Designing a minibinder against altronate oxidoreductase

The target is an altronate oxidoreductase from Gammaproteobacteria, possibly just one domain of the enzyme.

Target sequence: MLIVDDIKPYKERKVAILNGAHTALVPVAFQAGLDTVGEAMNDAEICSFVEKAIYQEIIPVLDLPRDELASFASAVTGRFRNPYIKHQLLSIALNGMTKYRTRILPQLLAGQKKEGALPTRLTFALAALIAFYRGERNGENYPVQDDAEWMESYKALWAQHRDAQITTGELVKAVLSVESHWEQDLTKVPGLVDRVTQDLDAILRDGMRAAVKPLC

The binder is a 68-residue miniprotein with a short strand followed by three helices.

Starting binder: GRYMTRGEFFELVWDTVFEKAKRAGLEGDEEKLAEISRLFLEFNDTFDETEDVDKLIDIFNQLLDIFN

Computed backbone of the complex, before any changes:
Amino acid sequence: MLIVDDIKPYKERKVAILNGAHTALVPVAFQAGLDTVGEAMNDAEICSFVEKAIYQEIIPVLDLPRDELASFASAVTGRFRNPYIKHQLLSIALNGMTKYRTRILPQLLAGQKKEGALPTRLTFALAALIAFYRGERNGENYPVQDDAEWMESYKALWAQHRDAQITTGELVKAVLSVESHWEQDLTKVPGLVDRVTQDLDAILRDGMRAAVKPLC
Amino acid sequence: GRYMTRGEFFELVWDTVFEKAKRAGLEGDEEKLAEISRLFLEFNDTFDETEDVDKLIDIFNQLLDIFN
């Protein structure tokens, strides 16, 4: 048996749908109190959020037949429900800033360009990712692992926010302006700072479950 | 010979590991389930990072070794 390259880039579909779903799912599900991918897919609200992100926001911006993408997505979500493999959400969270940039950001930008409006669930996933770097769930610390520069930046930003030295909007702007990471200035994307700020404030004020519910 | 794309191999690996875990009855073996998860996440990332099929095969062999 010889293993050969794909005639059509399988990697592009895999990254956008399989990896994109994981990366969007993790900060939302974990901060909603769940620990594994399987738990997230068995939770009616979190599963709905993920599936709507896939079918309403990711698939429509991919340049492939919708039926083939829907088939692939169905296979992916079926595998996420696999009870014999327990994927820990914290394990998938590793290097989440790079994962968002490579797996989700292209579809967020493509959706904004195509529709003239931000994909709401992919944008919420960015707010949830920023909240995840607080490193605390229900009063208990959890490990966050990323590049040293991100760990230092988030430590400083969340400390300043906790001490009321910066607003949520200023924190979001500081994160989205890091061109060495994003390869562009995301504060220039129409409405992105404002919507991420709004979503992050809702998460901080109401908790993840209440904040994500309108998107379920 | 017969041929398989990298993407077909990725899905074969996922389904093979699922079936072996099911047959082995690992539902309560948290140490083995964690190792399977770790190796599969490494396989997933390696698929994206390189075209080197030998690295993918090596990780798959490590996955299979959990069941032997």

The site takes in the target's N-terminal strand, a helical surface bearing Tyr10, Lys14, Asn19, Arg79 and Arg103, and the loop from Asn82 to Gln88. The binder lays its own strand alongside the target's and covers the rest with its first two helices. All structures and changes in binding described here are computed, not measured. Each round makes one mutation in the baseline, the best design so far.

Round 1 tries E27L, and the predicted affinity is lower than the baseline's. Binder Glu27, in the first helix, rests against target Tyr84. Leucine might seem a natural partner for an aromatic ring, but the variant cannot be placed reliably on the target, so its contacts offer no explanation.

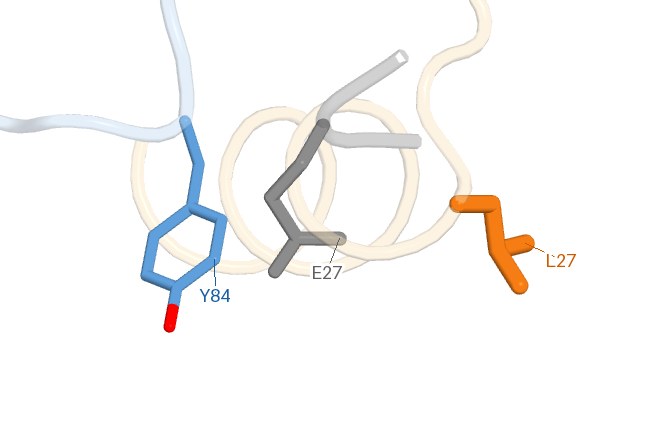
E27L beside target Tyr84, with the variant laid onto the earlier design's pose, the old side chain gray, the new one orange and target residues blue. In every panel, a dashed line is a polar contact in that particular model; only those that persist from model to model count as bonds in the text.

In round 2, the D45N variant is modelled to engage the target about as strongly as the baseline. Binder Asp45, in the second helix, forms a salt bridge with target Arg103, which the neutral asparagine hardly reaches. Either that bridge contributes little, or a new one between binder Glu30 and target Lys86 offsets it. Asp45 stays.

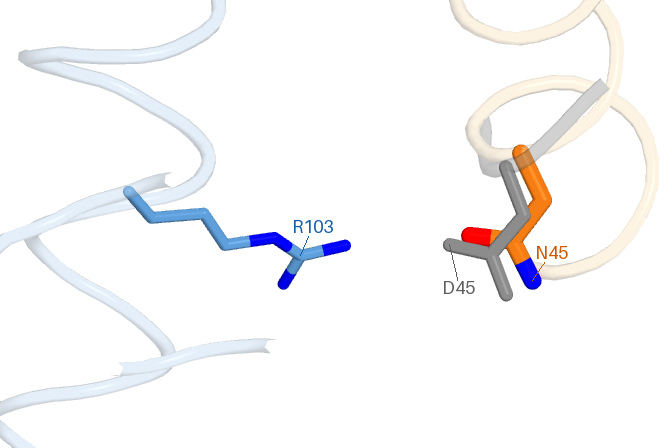
D45N with target Arg103.

Round 3 makes F9S, and predicted binding trails the baseline. Binder Phe9, in the first helix, packs against Ile3 of the target strand. Serine is small and polar and only grazes Ile3, so the likely cost is lost hydrophobic packing.

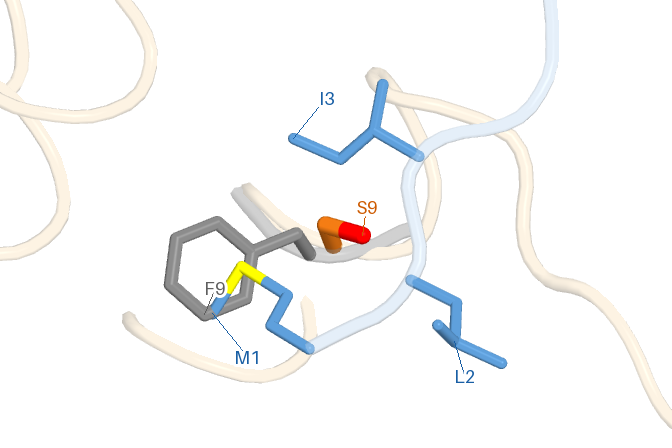
F9S with target Met1, Leu2 and Ile3.

For D48W in round 4, the prediction is a decline in affinity. Binder Asp48, in the second helix, pairs with target Lys14 and hydrogen-bonds to Asn19 and, through backbone, to Lys11. The tryptophan variant has no dependable pose, but a bulky, uncharged ring is presumably a poor substitute in such polar surroundings.

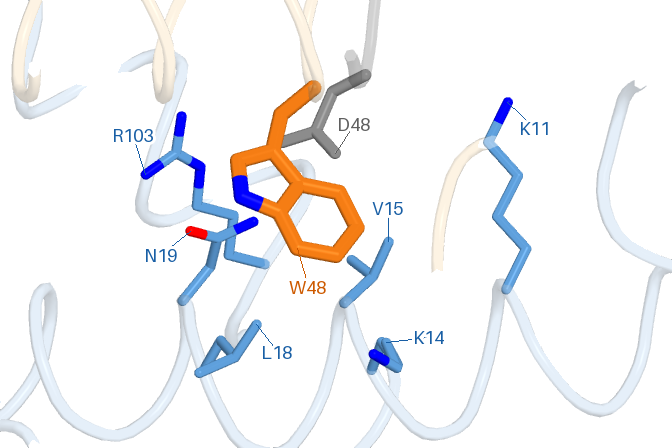
D48W among target Lys11, Lys14, Val15, Leu18, Asn19 and Arg103.

Round 5 brings T5I, whose computed affinity is lower than the baseline's. Binder Thr5, at the end of the strand, hydrogen-bonds to target Asp6. Isoleucine has no hydroxyl and packs against target Ile3 and Val4 instead, while binder Arg2 and Met4 lose their backbone hydrogen bonds to the target strand. The new hydrophobic contact seems to come at the expense of strand pairing.

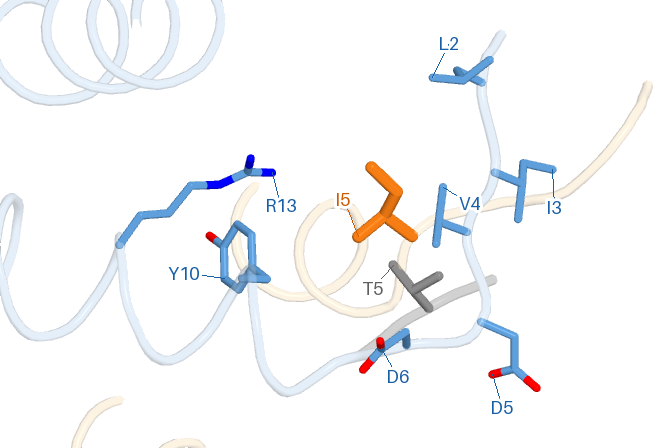
T5I with target Leu2 through Asp6, Tyr10 and Arg13.

In round 6, the R2F variant is predicted to hold the target about as tightly as the baseline. Binder Arg2, just before the strand, leans on target Met1 and makes a backbone hydrogen bond with Leu2. Phenylalanine keeps the bond and gives up the packing, which suggests that the arginine side chain is dispensable. With no gain, the baseline stands.

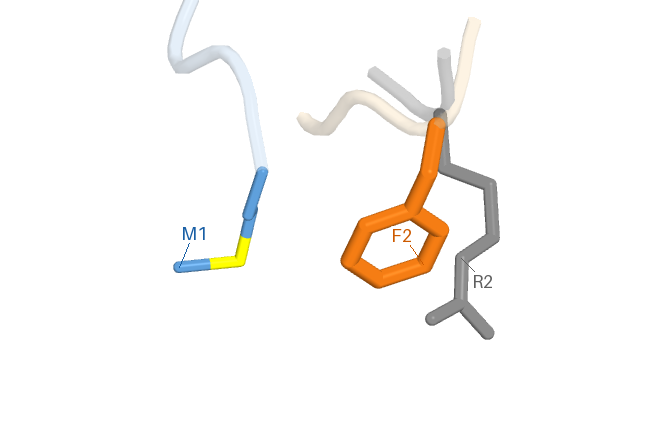
R2F with target Met1.

Round 7 tries W14Q, and predicted binding surpasses the baseline. Binder Trp14, in the first helix, lies against target Leu18, Arg79 and Phe80. Glutamine touches only Arg79, while binder Phe10 picks up contact with target Tyr10. Perhaps a smaller polar side chain suits the arginine's surroundings and lets the helix settle, though the contacts alone do not establish that. W14Q joins the baseline.

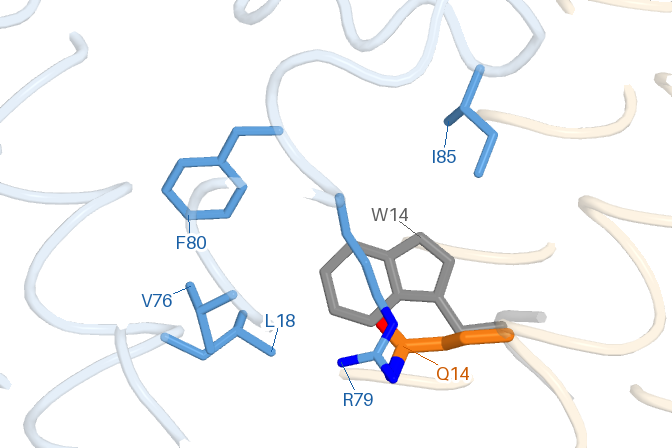
W14Q with target Leu18, Val76, Arg79, Phe80 and Ile85.

For R2E in round 8, the forecast is a drop in affinity. Like phenylalanine, glutamate keeps the backbone bond to target Leu2 and loses the packing on Met1, so that loss is unlikely to be the cause. Binder Phe10 and Glu11 also stop packing against target Tyr10. The negative charge may be unwelcome here, although no direct repulsion is evident.

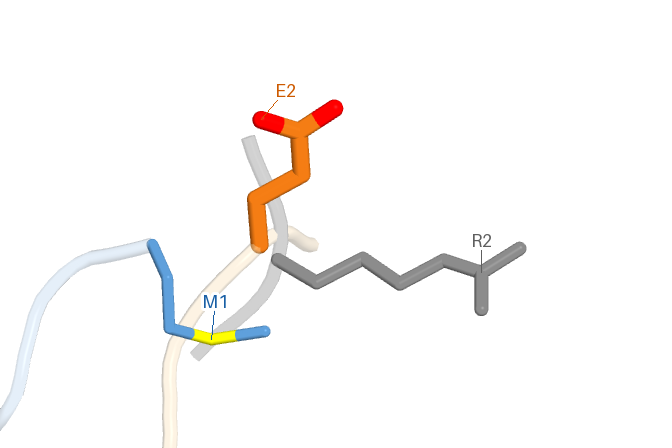
R2E with target Met1.

Round 9 makes M4I, and the expected affinity is higher than the baseline's. In the binder strand, methionine and isoleucine both pack against target Met1 and Ile3 and pair through the backbone with Leu2 and Val4. Those unchanged contacts do not explain the gain, but isoleucine is β-branched and favors strand geometry, which may steady the pairing. M4I is carried forward.

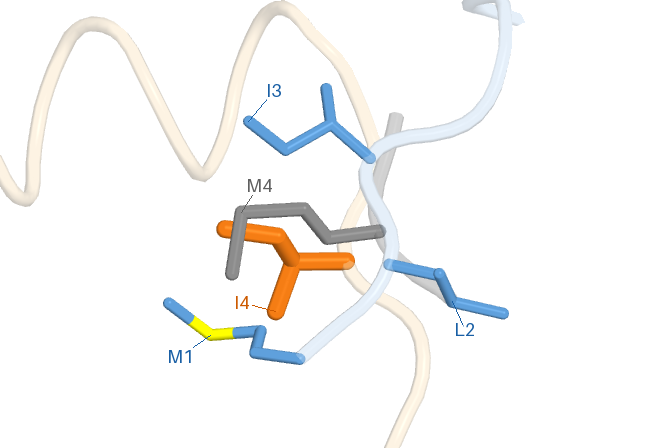
M4I with target Met1, Leu2 and Ile3.

In round 10, the I57M variant is computed to bind about as strongly as the baseline. Binder Ile57, in the third helix, packs against target Ile3, whereas methionine only brushes it. This contact appears to be peripheral, and Ile57 is retained.

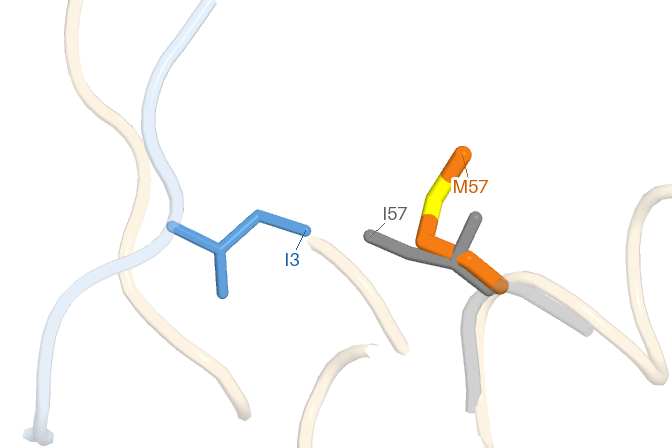
I57M with target Ile3.

Round 11 introduces F18E, and modelled binding exceeds the baseline's. Binder Phe18, in the first helix, by now lies against target Arg79, Asn82 and Ile85. Glutamate replaces that packing with a salt bridge to Arg79, which plausibly suits the arginine better. The neighbors adjust too: binder Val17 now meets target Ile85, and Leu26 takes over from Glu27 and Leu33 against target Tyr84. F18E enters the baseline.

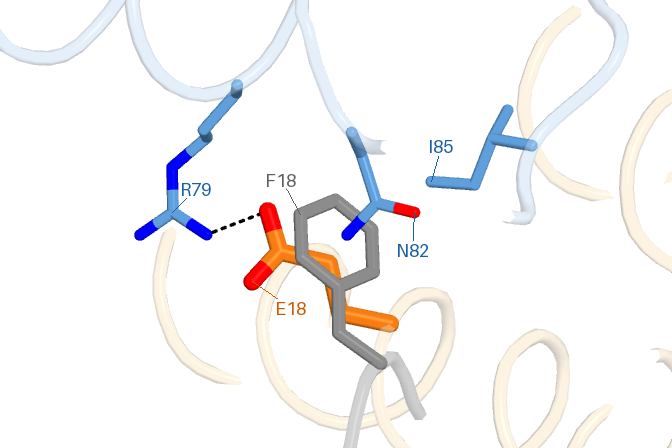
F18E with target Arg79, Asn82 and Ile85.

For F9H in round 12, the prediction is a steep decline. Histidine keeps a ring where binder Phe9 meets target Ile3, but a smaller and more polar one, and no trustworthy pose emerges. Taken with the serine result, this suggests that the position needs a large hydrophobic side chain, possibly for the binder's own fold as well as for the interface.

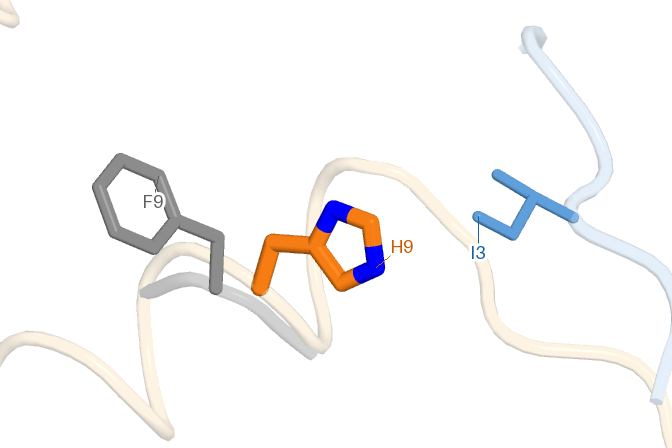
F9H with target Ile3.

Round 13 tries S37H, and the predicted affinity is far lower than the baseline's. Binder Ser37, in the second helix, hydrogen-bonds to target His87. Histidine instead bonds to the Lys86 backbone and packs against Lys86 and His87, while binder Val17 and Ala21 lose touch with target Ile85 and Tyr84. The larger side chain probably props the first helix away from this loop.

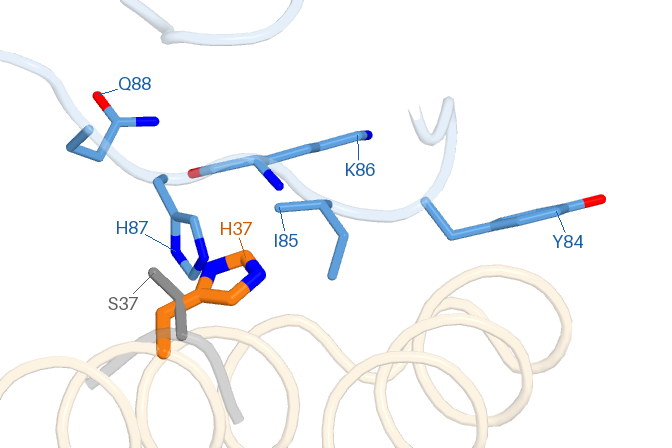
S37H with the target loop from Tyr84 to Gln88.

In round 14, the E11D variant is expected to engage the target far less strongly than the baseline. Binder Glu11, in the first helix, hydrogen-bonds to target Tyr10 and forms a salt bridge with Arg79. Aspartate manages both, but binder Glu18 loses its own bridge to Arg79, and Val17 comes off target Ile85. The shorter side chain may force a shift that its neighbors cannot follow, though the size of the penalty is hard to read from the contacts.

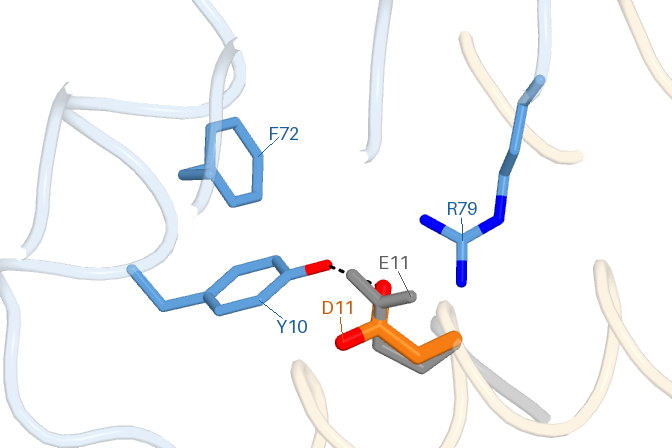
E11D with target Tyr10, Phe72 and Arg79.

Round 15 makes D48E, and computed binding falls short of the baseline. Binder Asp48 at this stage bridges both Lys14 and Arg103 of the target. Glutamate keeps Arg103 and the hydrogen bond to Asn19, and adds one to Thr102, but loses Lys14. Farther off, binder Thr5 lets go of target Asp6. As tryptophan also fares worse here, the position seems to call for both the charge and the short reach of aspartate.

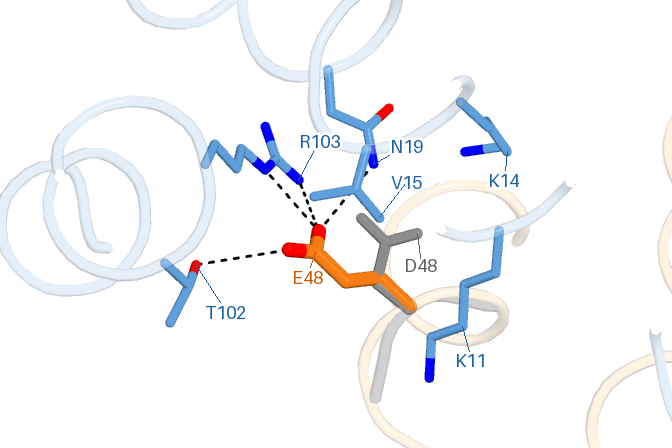
D48E with target Lys11, Lys14, Val15, Asn19, Thr102 and Arg103.

For I4V in round 16, the prediction is a loss of affinity. Valine preserves the binder's strand pairing and its packing on target Met1, and it touches Ile3 too. Farther away, binder Val17 and Leu26 lose contact with target Ile85 and Tyr84. Valine is also β-branched, so branching alone cannot account for isoleucine's advantage; its extra carbon may help set the binder's angle on the target.

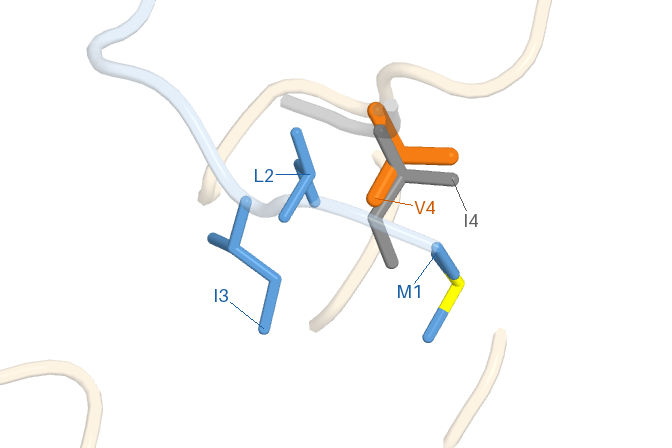
I4V with target Met1, Leu2 and Ile3.

The best design overall carries M4I, W14Q and F18E. It is predicted to bind far better than the starting design, and its interface is modelled with confidence.

Final binder: GRYITRGEFFELVQDTVEEKAKRAGLEGDEEKLAEISRLFLEFNDTFDETEDVDKLIDIFNQLLDIFN

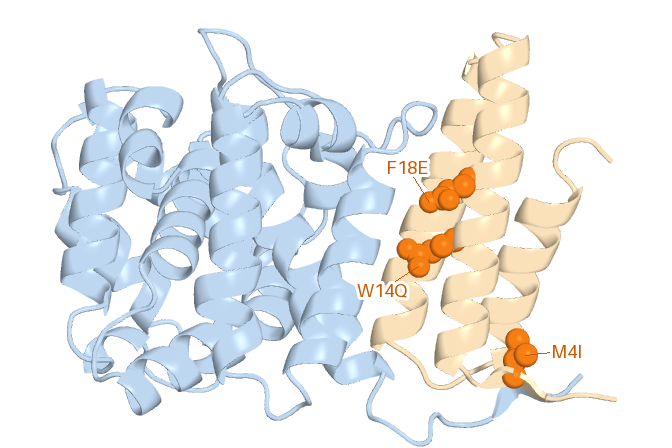
The whole final complex, with the target pale blue, the binder pale orange and the side chains that differ from the start as orange spheres.

The predictions favor a binder that pairs its backbone with target Leu2 and Val4, with isoleucine at binder position 4, the hydroxyl of Thr5 facing target Asp6, and hydrophobic Phe9 against target Ile3. Around target Arg79, they favor polar and acidic side chains over large aromatics: glutamine at binder position 14 and glutamates at 11 and 18. Length appears to matter as much as charge, with glutamate preferred at 11 and aspartate at 48, where it meets target Lys14, Asn19 and Arg103. Beside target His87, the small Ser37 is preferred.

Binder positions 45 and 57 tolerate the conservative changes tried, and position 2 accepts phenylalanine. The predictions argue against polar residues at 9, extra bulk at 37 or 48, glutamate at 2, and the hydrophobic replacements tried at 5 and 27. An added contact is best judged by whether the strand pairing and the packing on target Tyr84 and Ile85 survive it.